# Design review: a minibinder for a bacterial ferredoxin-type protein

The target is a bacterial 4Fe-4S ferredoxin-type domain-containing protein.

Target sequence: MNTTPPAIDYKACMDACQACVIACNTCASACLKESDVQMMAACIAQDLECAQICELAVAAMARQSPHAPDICRLCAQICQACADECSKHSHDHCQTCAAACQQCAMSCNLMGMQSH

Starting binder sequence: SASEEVREIVEEIKRKQRRLKRERGSSRLAREIYQLWRRLYKIIQENPDLVPEVERLLNEMYEALQQ

Co-folded model of the target and the binder:
Amino acid sequence: MNTTPPAIDYKACMDACQACVIACNTCASACLKESDVQMMAACIAQDLECAQICELAVAAMARQSPHAPDICRLCAQICQACADECSKHSHDHCQTCAAACQQCAMSCNLMGMQSH
Amino acid sequence: SASEEVREIVEEIKRKQRRLKRERGSSRLAREIYQLWRRLYKIIQENPDLVPEVERLLNEMYEALQQ
Repeated sequence: MNTTPPAIDYKACMDACQACVIACNTCASACLKESDVQMMAACIAQDLECAQICELAVAAMARQSPHAPDICRLCAQICQACADECSKHSHDHCQTCAAACQQCAMSCNLMGMQSH
Repeated sequence: SASEEVREIVEEIKRKQRRLKRERGSSRLAREIYQLWRRLYKIIQENPDLVPEVERLLNEMYEALQQ
């Protein structure tokens, strides 16, 4: 019998969060270059916050932190808001970011539900 | 049924993700993928008993996409 709990398999969630970090930072940078940048302000803010929480979630999951499920629950909320905001804009980088964020939100939600 | 719908959504996500790798920069395809993920998320919120099935289906999808 194992003397410690088996490690939680976070691979899919970590991969989704890493893709989300890239997509959100890419999207924020691209938004700053658009002629309609004033309309992009909410998207940029969400991109930056989403990227930051995804970095924290990856680190926590990699360490098997007992706080990783809680961090993932918050990450899911922030990624969902980012996905919904980015989906409003027709730019390719916004739609790509929205898809990555929505996948990440789903993955983090599942990990947050496993904490018990 | 919700279980049948989940299976169909995951298969469609897999198919569209493969297509997106070939058709880089397609905002229409990215939008469709976003809508499928959002629909799946909503189903899970309303049907938490499906979580183990969804996890299994997603793991299978991820392994298939790595090939």

All structures and outcomes here are computed, with each effect taken from a comparison of predicted complexes and none measured.

Step 1. With Q17M/E55G installed, the binder is predicted to be inferior to the starting design, which serves as the reference. In that design, binder Gln17 only grazes target Gln103, and binder Glu55 hydrogen-bonds to target Gln114. The variant has no reliable pose from which to read new contacts. Glycine removes a side chain and tends to loosen a helix, which may harm the binder's third helix, but the two edits cannot be separated. Both are dropped.

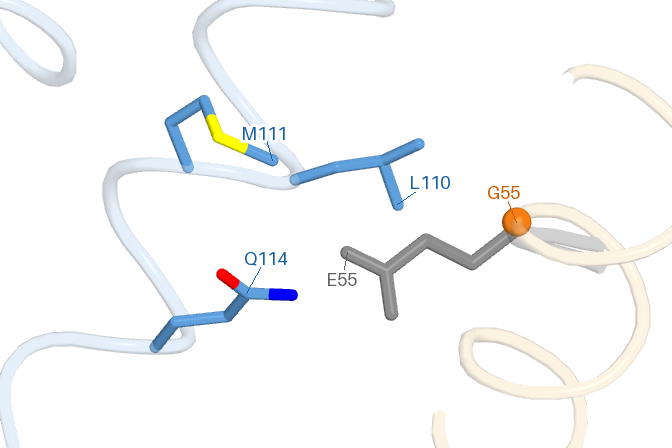
E55G near target Leu110, Met111 and Gln114, with the variant laid onto the earlier pose; in close-ups the old side chain is gray, the new one orange and the target's residues blue. Each close-up shows one of several predicted models, with close polar atoms joined by dashes; the text goes by what most predictions agree on, which may be fewer bonds.

Step 2. In terms of predicted binding, Y41L is a large step backward from the reference. Binder Tyr41, on the second helix, lies against target Met106 and Asn109, whereas the leucine variant cannot be placed with confidence. A shorter, branched side chain may be a poor substitute for a flat ring against methionine. Tyr41 stays.

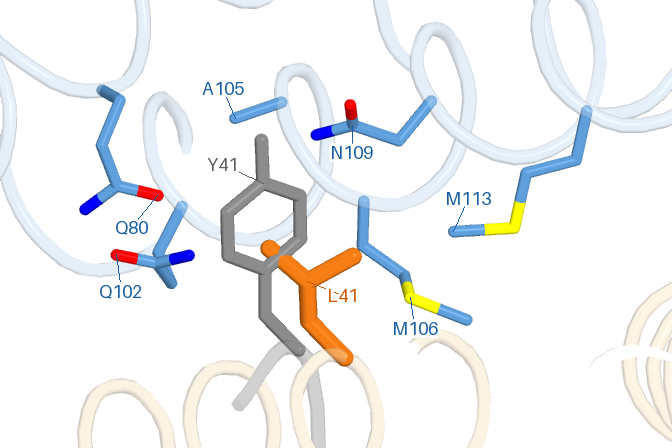
Y41L with target residues including Met106 and Asn109.

Step 3. Computationally, the binder carrying Y62F binds less favorably than the reference. Binder Tyr62, on the third helix, rests on target Ala12 and hydrogen-bonds to target Gln103. Phenylalanine lacks the hydroxyl for that bond, and the pose becomes uncertain. A wholly nonpolar side chain may be ill suited to this spot, and the edit is discarded.

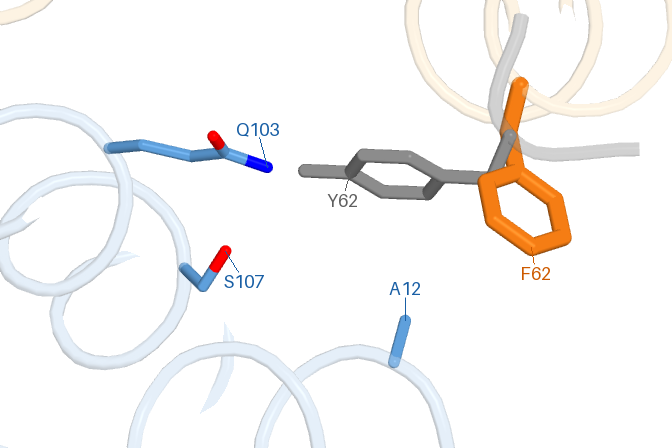
Y62F with target Ala12, Gln103 and Ser107.

Step 4. With Y62D, the modelled complex seems much more tightly bound. Binder Asp62 gives up the bond to target Gln103 but forms a salt bridge with target Lys11 and sits against Ala12 and Asp15. Binder Glu55 also gains contact with target Met111. The new charge pair probably outweighs the repulsion from the nearby target Asp15. This design becomes the reference.

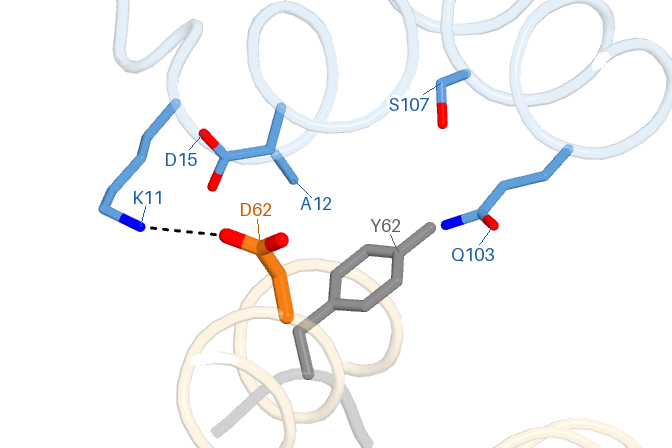
Y62D with target Lys11, Ala12, Asp15, Gln103 and Ser107.

Step 5. With Y41F installed, the binder is expected to be far inferior to the reference. Binder Phe41 covers target Met106 and Asn109 just as tyrosine does, so local contacts do not explain the drop. Elsewhere, binder Arg31 loses its hydrogen bond to the backbone of target Ser87, and binder Val51 leaves target Met113, which may reflect a subtle change in seating. The edit is not kept.

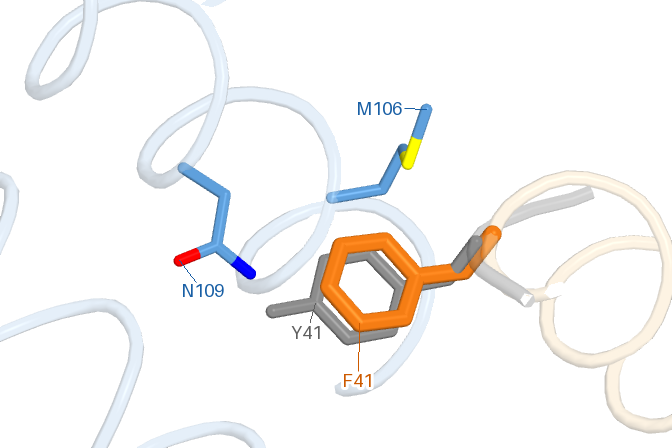
Y41F with target Met106 and Asn109.

Step 6. For predicted binding, S27G is an improvement over the reference. Binder Ser27, on the second helix, hydrogen-bonds to target Asp92 and touches both Asp92 and Gln95. Gly27 gives up that packing and bonds to Asp92 through its backbone. Having no side chain may let the main chain approach the carboxylate more comfortably. S27G joins the reference.

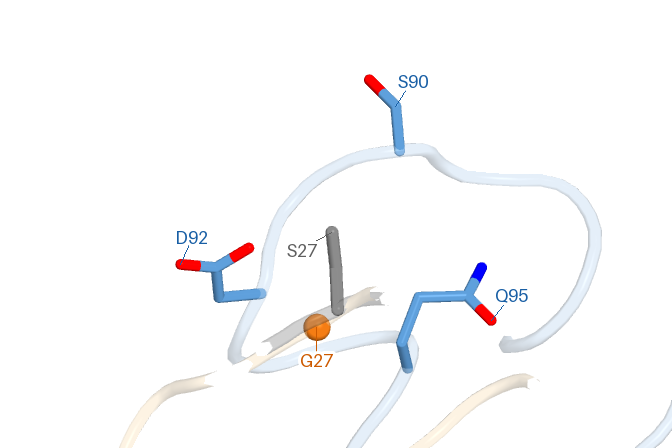
S27G with target Ser90, Asp92 and Gln95.

Step 7. The binder carrying R38K/I44V is computed to bind more favorably than the reference. Both edits are conservative changes on the second helix. Binder Lys38 retains arginine's salt bridge to target Asp84 and its contact with Gln102, while binder Val44 still meets target Met106. Binder Leu40 loses touch with Met106. These contacts offer no clear reason for the gain, and neither edit can be credited alone. Both are carried forward.

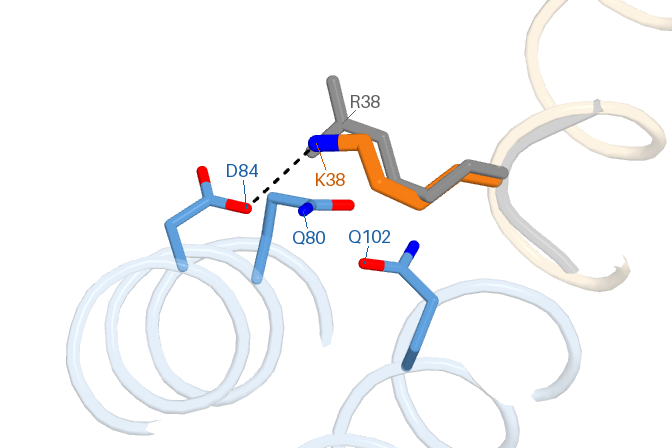
R38K with target Gln80, Asp84 and Gln102.

Step 8. With M61H, the predicted complex seems more loosely bound. Binder Met61, on the third helix, only brushes target Gln103, and histidine makes no lasting target contact. However, neighboring Asp62 loses target Lys11 and Ala12, and binder Glu55 loses target Met111. New contacts from binder Leu40, Val44 and Val51 to target Met106, Met113 and Gln114, respectively, do not appear to compensate. Methionine may help hold the third helix in position, and it stays.

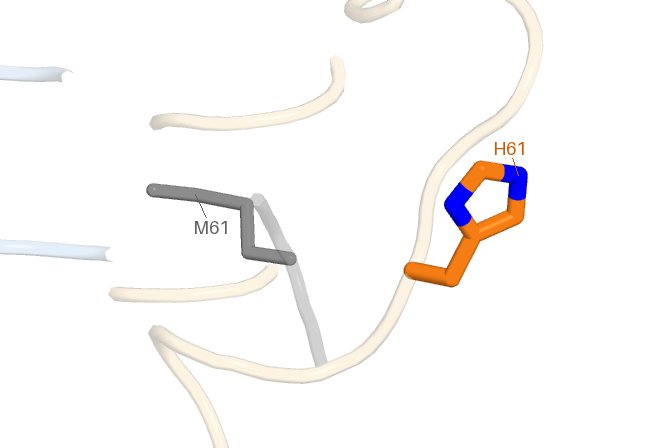
M61H, with the old binder laid onto the new pose and no target residue near enough to draw.

Step 9. With K14L/E55L installed, the binder is predicted to be roughly equivalent to the reference. Binder position 14, on the first helix, has no persistent target contact as either lysine or leucine. Binder Leu55 lies against target Met111 as glutamate does, suggesting that this contact does not depend on charge. Neither edit is adopted.

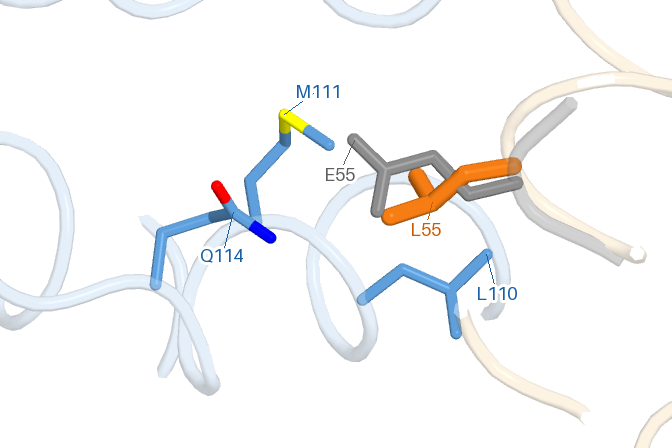
E55L with target Leu110, Met111 and Gln114.

Step 10. In terms of modelled binding, Q17T is neither a gain nor a loss. In the reference, binder Gln17 hydrogen-bonds to target Gln103. The shorter threonine no longer holds a contact there, while binder Leu40 returns to target Met106. The bond seems to contribute little, or its loss is offset. The reference is unchanged.

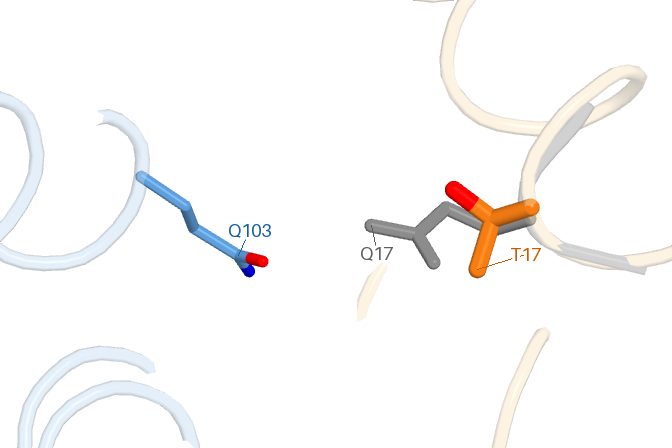
Q17T with target Gln103.

Step 11. Computationally, the binder carrying A30W/Y34S binds far less favorably than the reference. Binder Tyr34 spans target Ala83, Ser87, Ala98, Ala99 and Gln102 and hydrogen-bonds to Asp84 and Ser87, whereas Ser34 only skims Asp84 and Gln102. Binder Trp30, replacing an alanine that rests on target Gln95, takes over much of tyrosine's patch and bonds to Asp84, but the pose shifts. Binder Gln17, Gly27 and Arg31 lose contacts with target Gln103, Asp92 and Gln95, respectively. Gains include a salt bridge from binder Arg24 to target Asp92. Filling the patch from one helical turn away probably misaligns the binder, although neither edit is isolated. Both are dropped.

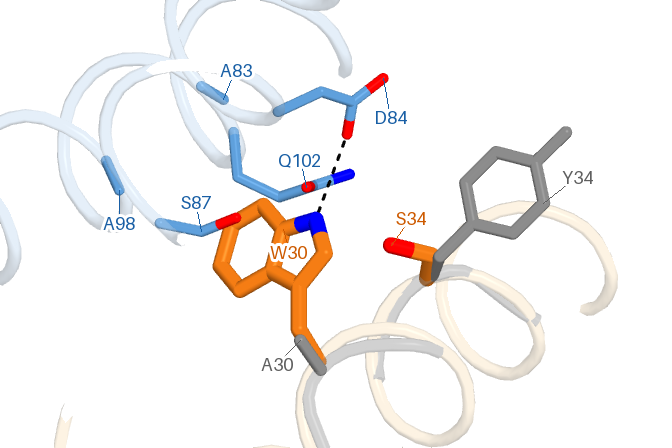
A30W/Y34S with target Ala83, Asp84, Ser87, Ala98 and Gln102, the old binder laid onto the new pose.

Step 12. With R31K, the modelled complex seems about as tightly bound as the reference. Binder Arg31 hydrogen-bonds to target Gln95 and the backbone of Ser87, and also lies along Gln95. Lysine keeps only the packing, so those bonds appear dispensable here. The reference keeps Arg31.

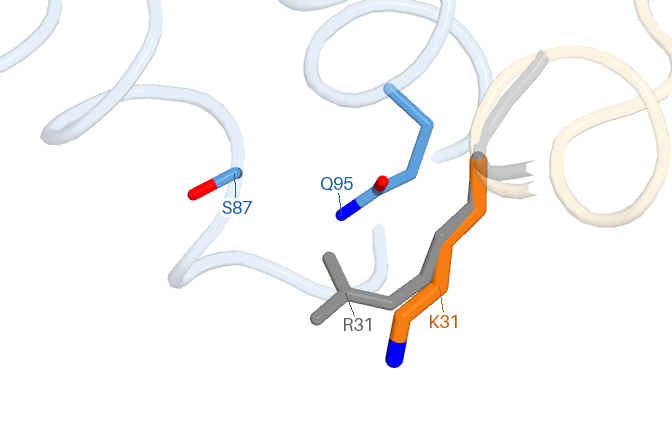
R31K with target Ser87 and Gln95.

Step 13. With Y34F installed, the binder is expected to match the reference. Binder Phe34 loses the hydrogen bonds to target Asp84 and Ser87 but covers the same patch, including Ala83, Ala98 and Ala99. The ring's fit over these small side chains seems to matter more than the hydroxyl. Tyr34 remains.

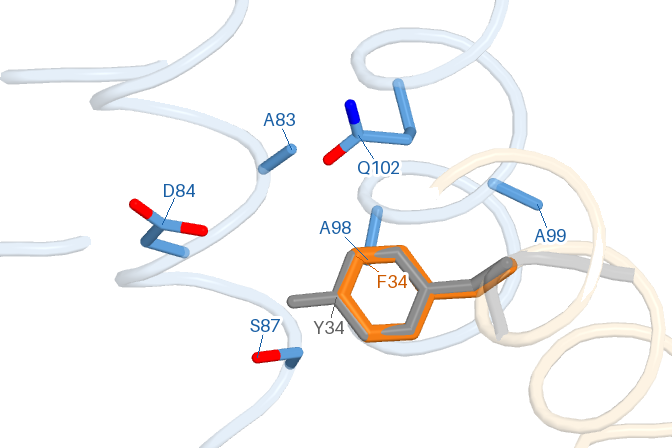
Y34F with target Ala83, Asp84, Ser87, Ala98, Ala99 and Gln102.

Step 14. For predicted binding, E55W is neither an advance nor a setback. Binder Trp55 extends glutamate's contact with target Met111 to Leu110 and Gln114, and binder Leu40, Val44 and Val51 also pick up contacts. The added packing brings no evident benefit, suggesting a tolerant edge of the interface. The edit is set aside.

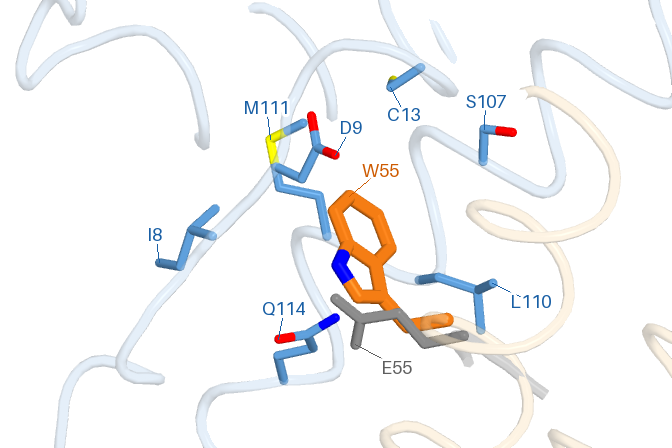
E55W with target residues including Leu110, Met111 and Gln114.

Step 15. The binder carrying Y34F/Y41F is computed to bind comparably to the reference. Both rings keep their packing, binder Phe34 on the target's alanine-rich patch and binder Phe41 on target Met106 and Asn109, though the hydrogen bonds from position 34 disappear. Y41F alone causes a large predicted loss in step 5, on an earlier reference. Its effect therefore seems to depend on the surrounding sequence, and the contacts do not show why. Both tyrosines stay.

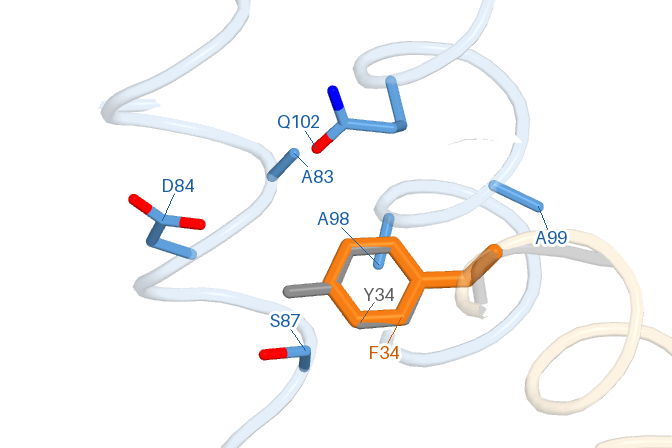
Y34F with target Ala83, Asp84, Ser87, Ala98, Ala99 and Gln102.

Step 16. With M61N, the predicted complex seems far more loosely bound. Binder Asn61 lacks even methionine's slight contact with target Gln103. As with histidine, binder Asp62 parts from target Lys11 and Ala12, binder Glu55 leaves target Met111, and the same compensating contacts appear. Two polar replacements giving one pattern supports an indirect, positioning role for Met61. Asparagine's poor helix propensity may explain its larger cost. The edit is rejected.

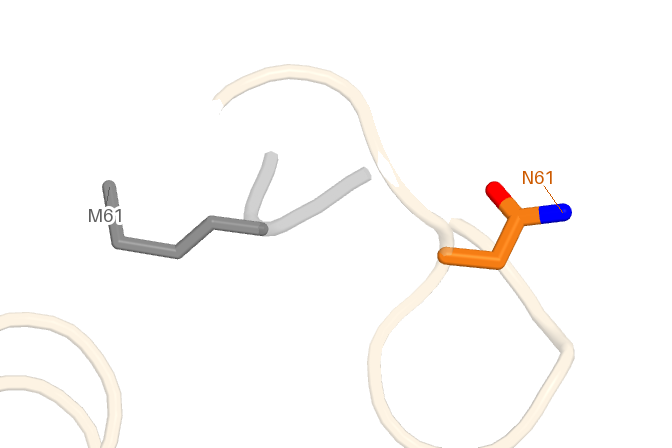
M61N, with the old binder laid onto the new pose and no target residue within drawing range.

The best design overall is the reference from step 7, carrying S27G/R38K/I44V/Y62D. It is predicted to bind far better than the starting design, with a confidently modelled interface.

Final binder sequence: SASEEVREIVEEIKRKQRRLKRERGSGRLAREIYQLWKRLYKIVQENPDLVPEVERLLNEMDEALQQ

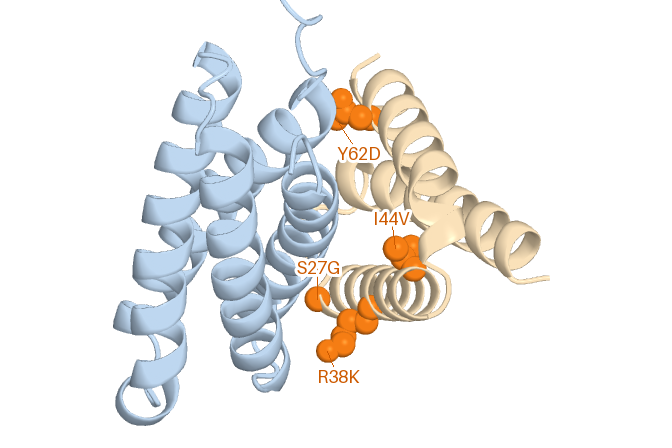
The whole final complex, with the target pale blue, the binder pale orange and side chains that differ from the start as orange spheres.

For this target, the predictions favor a binder helix that lays aromatic rings along the surface. Binder position 34 takes tyrosine or phenylalanine over target Ala83, Ala98 and Ala99. Tyrosine is the safest choice at binder position 41, against target Met106 and Asn109, since leucine fares badly and phenylalanine is inconsistent. Binder Trp37 contacts target Gln102, Gln103 and Met106, but is never varied.

Around these rings, the predictions favor binder Asp62 facing target Lys11, with Met61 beside it, and binder Gly27 presenting its backbone to target Asp92. Binder Lys38, paired with target Asp84, and Val44, against target Met106, are supported only as a pair. Binder positions 14, 17, 31 and 55 accept some substitutions without predicted gain. The changes to avoid are polar replacements for Met61, phenylalanine at 62, moving the ring from position 34 to 30, and combining Met17 with Gly55.